# Substitutions in a minibinder against OsmC

The starting design is an 84-residue helical minibinder modelled against osmotically inducible protein OsmC from Crenobacter. All structures and outcomes here come from computational prediction, and none is a laboratory measurement.

Target: MIVATPEPGGWRTRLDNGRDTARADTGPGGEGFSPHELLEAALASCMSMTVRMVAERRGIALADVTVRVWLDRCHPGAPVYDYEVALSGALSAIERRVLLAAAARCPVRRTLDATATFREHDAGPG

Starting design: NRYDFSPEERAEVVDAIREAAREYLGEDRADEIVDDAIENDVDFLELLNRIAEEAGSEEAAEAAFDAAEDKLDKFGYFDVDPFQ

The predicted pose of the binder on its target:
């Protein structure tokens, strides 16, 4: 669970999951990730971790992975997540194909590709 | 690194690989490589490596992977759970 609370002044927002904190803010020039950058970060980190975990489980000698994600919202109701996966190491062509396939199947991508339901809960007084 | 497939799931994956490998190696040679891999419980990546070596190109192994990719996914080959 994430709890979001305002920081004093401006639009900076503390995000707390009970273990760690992060900072959100408005758009470019803010002091933190924008809300849409947090969507990009969720996908990028998921792909990166998934690639590394599949490489370990399948004995693929992956030296490094870099994932770039950018969310295109030019068409409302039809967002596009563009991404690049850069792999380094002594990888065969088939090993590269396996790791790219793993990235494309990361759990967050599947979550973002699903239809969501939004349910409001009453927080009550206080 | 255990295969996470049942014998039935493994058979489905291997059958897809066999069909793709036949297009590059011909039926007799593809079947020989795949049947040996079944008999000796050869790892999926090693099977693909053997197909590439026999064909003399990575293209054959990539085609075999492409043919099996959706079954691999369905049977949990790419499943990792870093996110609870």
């Amino acid at each position: 669970m994430i709890v979001a609370t305002p920081e004093p002044g401006g639009w900076r927002t503390r995000l707390d999951n009970g273990r760690d904190t992060a900072r959100a803010d408005t758009g470019p020039g803010g002091e933190g990730f924008s809300p849409h950058e947090l969507l990009e970060a969720a996908l990028a980190s998921c792909m990166s971790m998934t690639v590394r975990m599949v490489a370990e489980r399948r004995g693929i000698a992956l030296a490094d992975v870099t994932v770039r994600v950018w969310l295109d919202r030019c068409h409302p109701g039809a967002p596009v997540y563009d991404y690049e996966v850069a792999l380094s190491g002594a990888l065969s062509a088939i090993e590269r194909r396996v790791l790219l396939a793993a990235a494309a199947r990361c759990p967050v991508r599947r979550t973002l590709d699903a239809t969501a339901t939004f349910r409001e809960h009453d927080a009550g007084p206080g | 690194n255990r295969y996470d497939f049942s014998p039935e799931e493994r058979a489905e994956v291997v059958d897809a690989i066999r069909e793709a490998a036949r297009e590059y190696l011909g039926e007799d040679r593809a079947d020989e490589i795949v049947d040996d891999a079944i008999e000796n419980d050869v790892d999926f990546l090693e099977l693909l490596n053997r197909i590439a070596e026999e064909a003399g190109s990575e293209e054959a192994a990539e085609a075999a992977f492409d043919a099996a990719e959706d079954k691999l996914d369905k049977f949990g080959y790419f499943d990792v759970d870093p996110f609870q």

The binder's fourth helix lies along the target helix running through Ile94, Arg97, Val98, Ala101 and Arg105, offering Phe65 and several acidic side chains. The loop that follows reaches a second target helix, bearing Met53, Arg57 and Arg58. Each step modifies the running best, initially this design, and is compared with it.

## Step 1: Phe78Arg

Binder Phe78 rests on target Ala101, Ala102 and Arg105. Replacing it with arginine brings a large predicted loss, leaving no reliable binding pose. A positive charge probably suits neither the nonpolar alanines nor the neighboring arginine. The substitution is dropped.

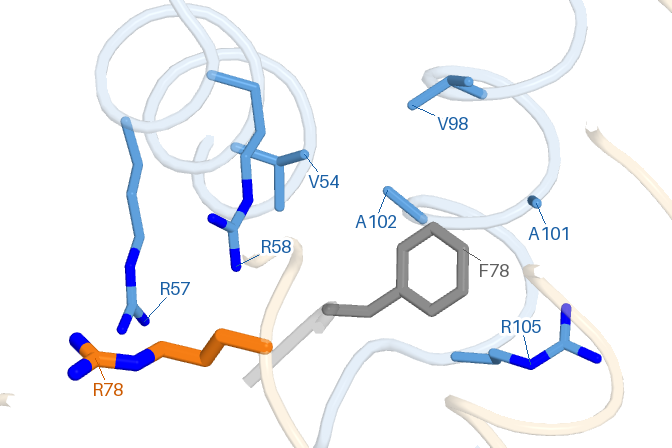
Phe78Arg overlaid on the earlier pose near target Ala101, Ala102 and Arg105, with the old side chain gray, the new one orange and target residues blue. The close-ups each come from a single predicted structure, whose polar contacts are dashed; only those that persist from model to model count as bonds in the text.

## Step 2: Glu62Tyr + Asp73Lys + Phe83Leu

Glu62 grazes target Ala93, Ile94 and Arg97, Asp73 forms salt bridges with Arg105 and Arg110, and Phe83 has no stable contact. The combination is expected to hurt badly and is discarded. Tyr62 settles against the residues Glu62 grazed and Leu83 meets target Pro107, but Lys73 places a positive charge beside Arg105. That reversal is the likeliest cause, though it is not isolated.

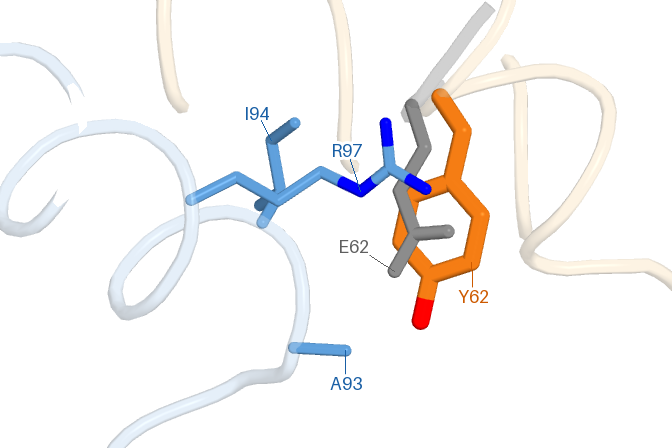
Glu62Tyr with target Ala93, Ile94 and Arg97.

## Step 3: Phe65Gln + Asp70Glu

Phe65 covers target Ile94, Arg97, Val98 and Ala101, while Asp70 pairs with Arg105. The change is computed to be unfavorable and is not kept. Gln65 hydrogen-bonds to Arg97 but leaves the nonpolar residues, and Glu70 loses the salt bridge. Either loss could be responsible.

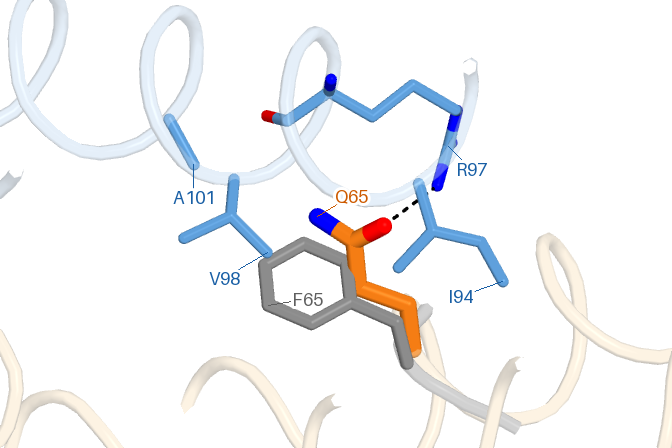
Phe65Gln with target Ile94, Arg97, Val98 and Ala101.

## Step 4: Phe83Val

Phe83, near the binder's C-terminus, has no persistent partner. Valine is predicted to make essentially no difference, so phenylalanine stays. Val83 touches target Pro107, and binder Pro82 gains Met49 and Pro107, but this packing apparently adds little.

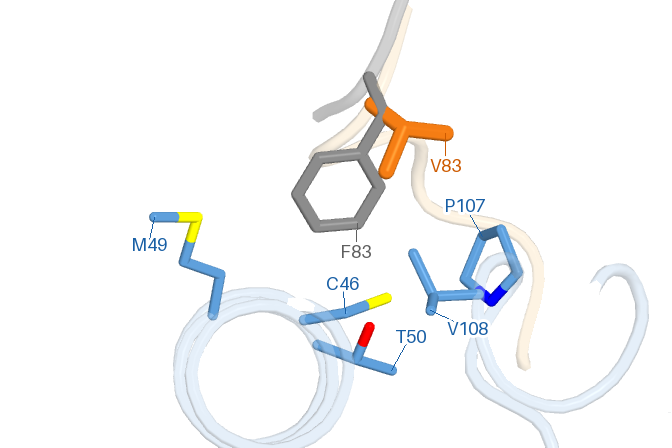
Phe83Val with target Cys46, Met49 and Pro107.

## Step 5: Tyr3Asp

Tyr3, in the N-terminal loop, makes no lasting contact. Aspartate gives a predicted gain and enters the running best. Asp3 and binder Arg2 both form backbone hydrogen bonds to target Arg58, and Phe78 adds Val98, while the Phe65–Ala101 and Asp70–Arg105 contacts lapse. An acid may help this loop settle near the positively charged arginine.

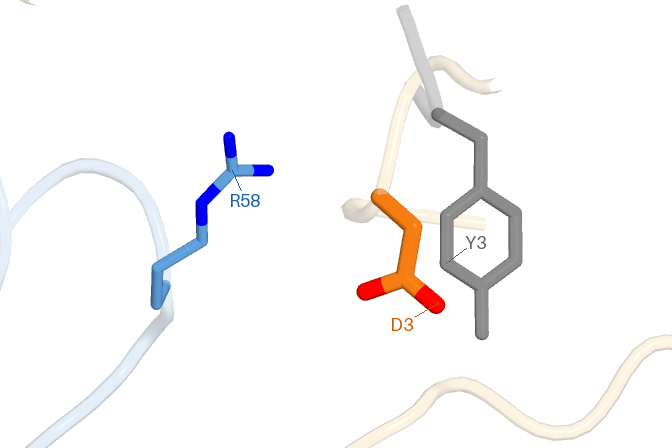
Tyr3Asp with target Arg58.

## Step 6: Glu69Pro + Gly76Leu + Asp79Thr

Glu69 pairs with target Arg105, Gly76 brushes Arg58, and Asp79 now bridges to Arg110 besides its backbone hydrogen bond to Arg57. The predicted loss is large, and the set is rejected. No dependable pose remains. Two acids are removed, proline may disrupt the fourth helix, and leucine may restrict the loop, but these effects cannot be separated.

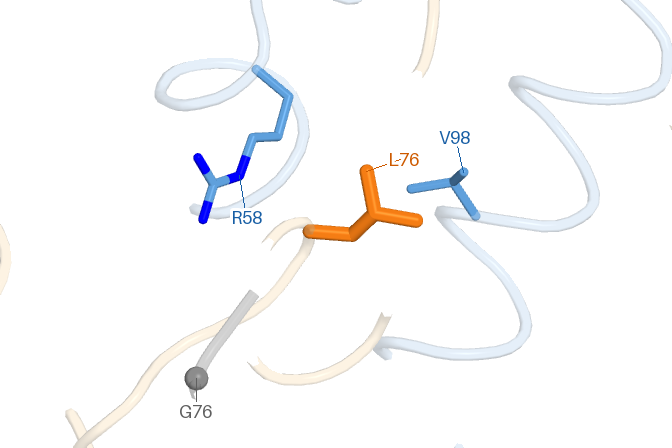
Gly76Leu overlaid on the earlier pose, with target Arg58 and Val98.

## Step 7: Asp66Leu + Glu69Asp + Phe78Leu

Asp66 and Glu69 pair with target Arg97 and Arg105, respectively, and Phe78 spans Val98, Ala101, Ala102 and Arg105. This variant is computed to be strongly unfavorable and is set aside. Leu66 hardly reaches Arg97, Asp69 keeps its salt bridge without the packing, and Leu78 retains only Ala101 and Arg105. Lost charge pairing and thinner packing may both contribute.

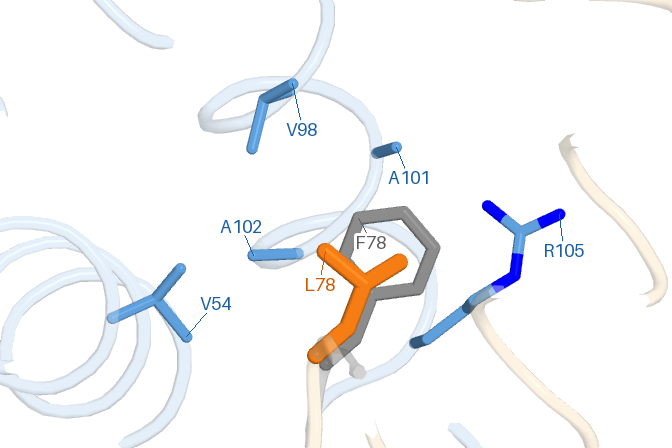
Phe78Leu with target Val98, Ala101, Ala102 and Arg105.

## Step 8: Leu45Glu + Glu69Asp + Tyr77Glu

Leu45, in the third helix, contacts target Ile60, and Glu69 pairs with Arg105. Tyr77 lies against Arg58, with a backbone hydrogen bond to it. Together the substitutions are expected to hurt severely, and none is retained. The pose becomes uncertain, suggesting that acids cannot simply replace packing side chains, even on an arginine-rich surface.

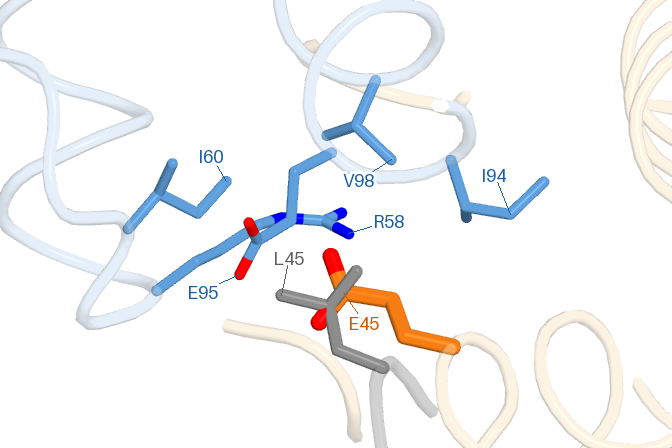
Leu45Glu with target Arg58, Ile60 and Ile94.

## Step 9: Tyr77Arg

Here only Tyr77, the ring against target Arg58, is replaced. The result is a large predicted loss, so tyrosine remains. No convincing pose emerges, plausibly because aromatic packing gives way to repulsion between arginines.

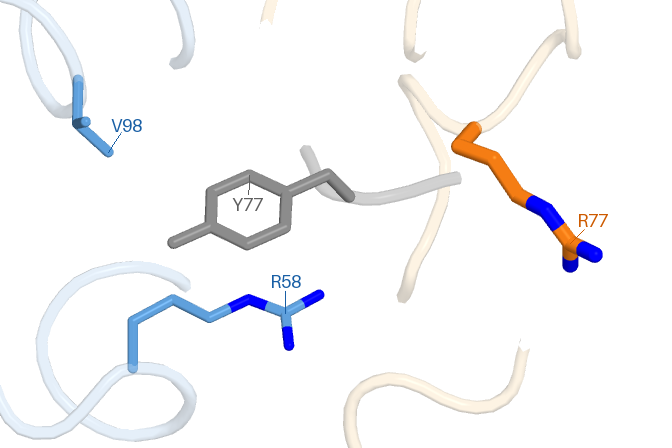
Tyr77Arg overlaid on the earlier pose, with target Arg58 and Val98.

## Step 10: Asp3Tyr + Ile33Leu

Asp3 has its backbone hydrogen bond to target Arg58, while Ile33, in the second helix, has no stable target contact. The pair is expected to hurt and is dropped. Neither new residue engages the target. The reversion at position 3 is the likelier cause, since it undoes step 5.

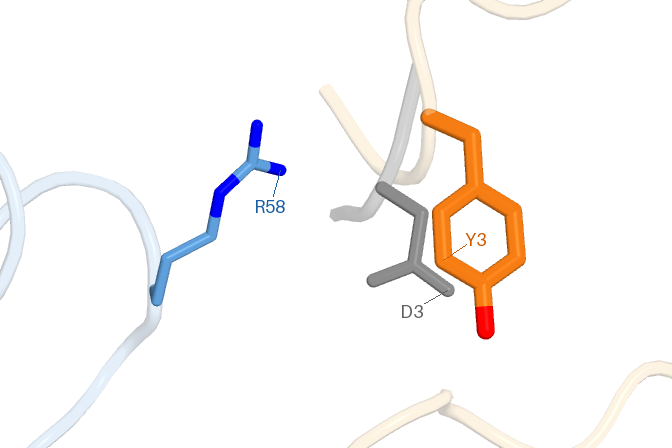
Asp3Tyr with target Arg58.

## Step 11: Phe78Val + Phe83Ile

Phe78 spans target Val98, Ala101, Ala102 and Arg105, and in the running best Phe83 rests on Met49, Met53 and Pro107. A predicted loss follows, and both phenylalanines stay. Val78 keeps the same partners, but Ile83 disengages and binder Glu69 shifts from Arg105 to Arg97. The smaller side chains may fill these surfaces less well, though neither is tested alone.

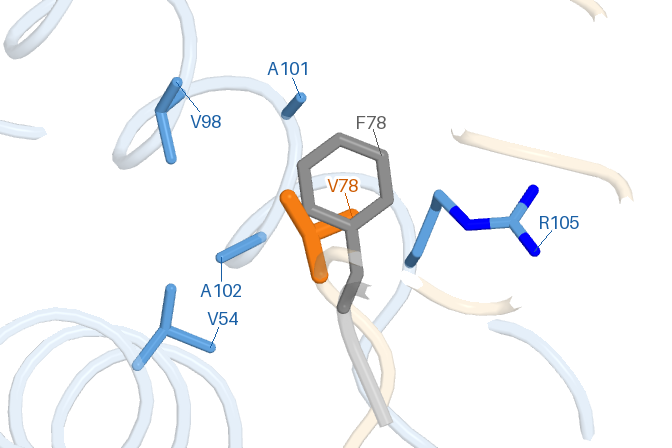
Phe78Val with target Val98, Ala101, Ala102 and Arg105.

## Step 12: Arg2Glu + Leu48Met + Phe65Glu

Arg2 lies against target Arg58 with a backbone hydrogen bond, Leu48 contacts Ile94, and Phe65 rests on Arg97 and Val98. The set is computed to be highly unfavorable and is discarded. It yields no reliable pose. A charge on the largely nonpolar patch under position 65 is a plausible cause.

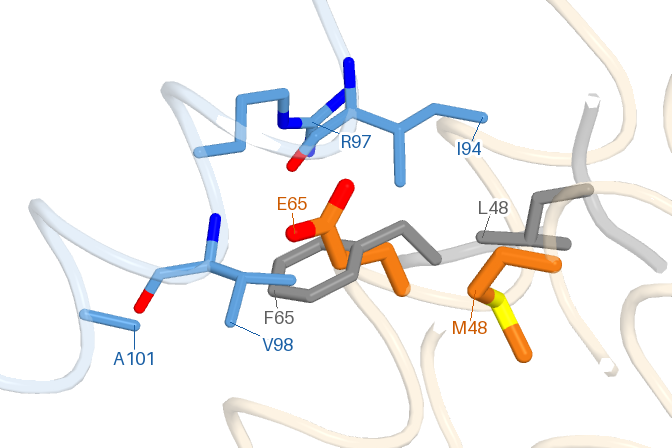
Phe65Glu and Leu48Met with target Ile94, Arg97, Val98 and Ala101.

## Step 13: Phe65Gln + Gly76Trp + Phe83Tyr

Phe65 sits on target Arg97 and Val98, Gly76 skims Arg58, and Phe83 covers Met49, Met53 and Pro107. This also brings a large predicted loss and is not kept. The binder has no well-defined placement. Polar replacements at 65 and bulky ones at 76 have each appeared in earlier losses, but always alongside other substitutions.

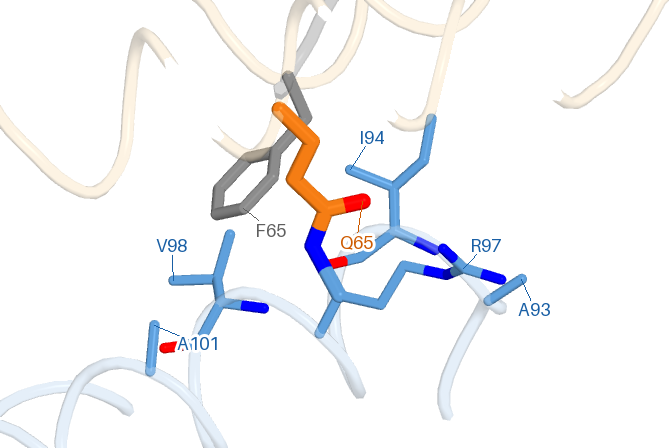
Phe65Gln with target Ile94, Arg97, Val98 and Ala101.

## Step 14: Asn49His + Glu54Val + Tyr77Trp

In the third helix, Asn49 just reaches target Ser92 and Glu54 has no stable partner, while loop residue Tyr77 lies on Arg58. The combination is computed to be favorable and becomes the running best. His49 packs against and hydrogen-bonds to target Glu95, Trp77 keeps Arg58 and adds Val98, and Val54 stays clear of the target. Binder Asp3 trades its backbone bond to Arg58 for a salt bridge, and binder Glu58 hydrogen-bonds to the Ile94 backbone. Broader contact may explain the gain.

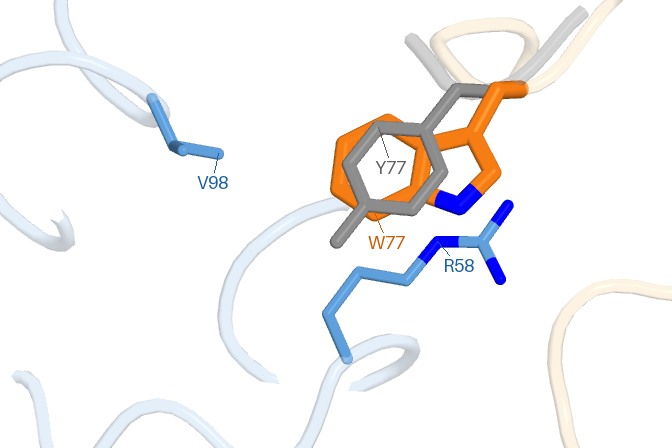
Tyr77Trp with target Arg58 and Val98.

## Step 15: Trp77Tyr

Trp77 contacts target Arg58 and Val98. Restoring tyrosine is computed to be roughly neutral, and tryptophan stays. Tyr77 keeps Arg58, Phe78 takes over Val98, and His49 hydrogen-bonds to Ser92 instead of Glu95. Either ring apparently serves, so the previous gain probably owes more to His49, Val54 or both.

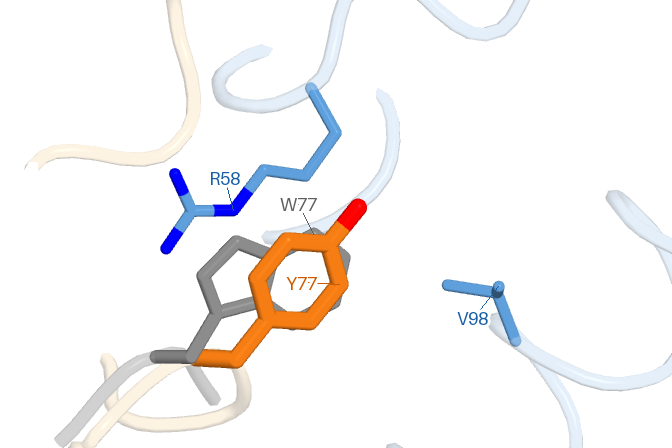
Trp77Tyr with target Arg58 and Val98.

## Step 16: Arg2Asp + Pro82Gly

Arg2 hydrogen-bonds to target Arg57 and Arg58 through backbone atoms, and Pro82 rests on Met53. The pair is expected to help and is carried forward. Asp2 forms a salt bridge with Arg58, Gly82 leaves the surface, and Phe83 moves onto Met53, while Val80 loses target Val54. Better charge matching and a more flexible tail are both plausible reasons.

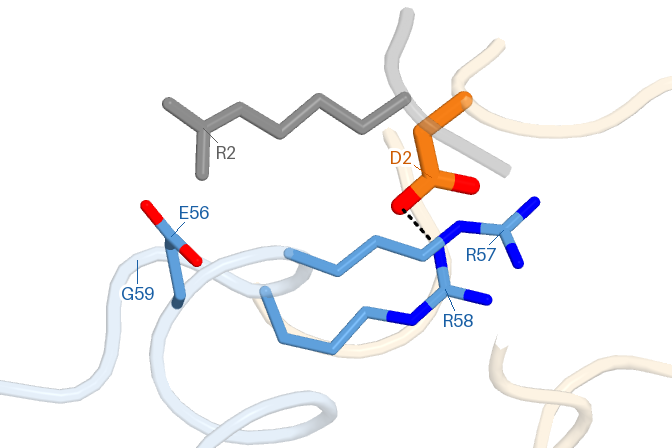
Arg2Asp with target Arg57 and Arg58.

## The final design and what the target favors

The overall best carries Arg2Asp + Tyr3Asp + Asn49His + Glu54Val + Tyr77Trp + Pro82Gly. It shows a large predicted gain over the start, with a confidently modelled interface.

Final design: NDDDFSPEERAEVVDAIREAAREYLGEDRADEIVDDAIENDVDFLELLHRIAEVAGSEEAAEAAFDAAEDKLDKFGWFDVDGFQ

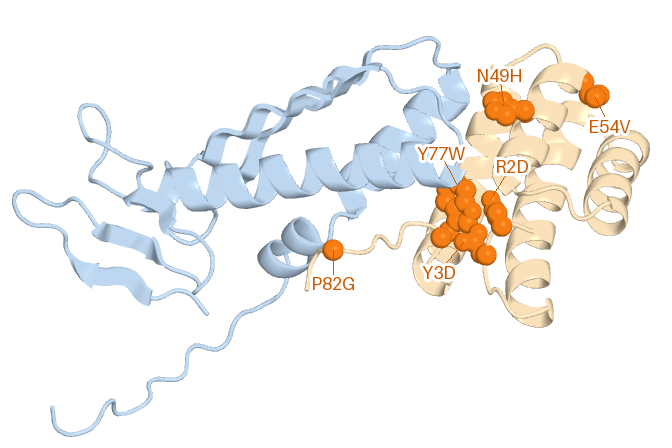
The final complex, with the target pale blue, the binder pale orange and side chains that differ from the start as orange spheres.

The predictions favor nonpolar packing bordered by acids. Binder Phe65 and Phe78 cover the target helix from Ile94 to Arg105, Leu48 adds to Ile94, and Leu45 meets Ile60. Position 77 suits tyrosine or tryptophan against target Arg58. Val80 and Phe83 occupy the patch around Met53, although valine at 83 is tolerated in the starting design.

Around this core, binder Asp66, Glu69, Asp70 and Asp73 pair with target Arg97, Arg105 and Arg110. Acids at positions 2 and 3 suit the neighborhood of Arg58, and His49 offers a polar partner for Glu95.

The predictions most clearly disfavor arginine at 77 or 78. On evidence from combined substitutions only, they also disfavor lysine at 73, polar residues at 65, acids at 45 or 77, smaller side chains at 78, bulk at 76, proline at 69 and removal of the acids that face the target's arginines.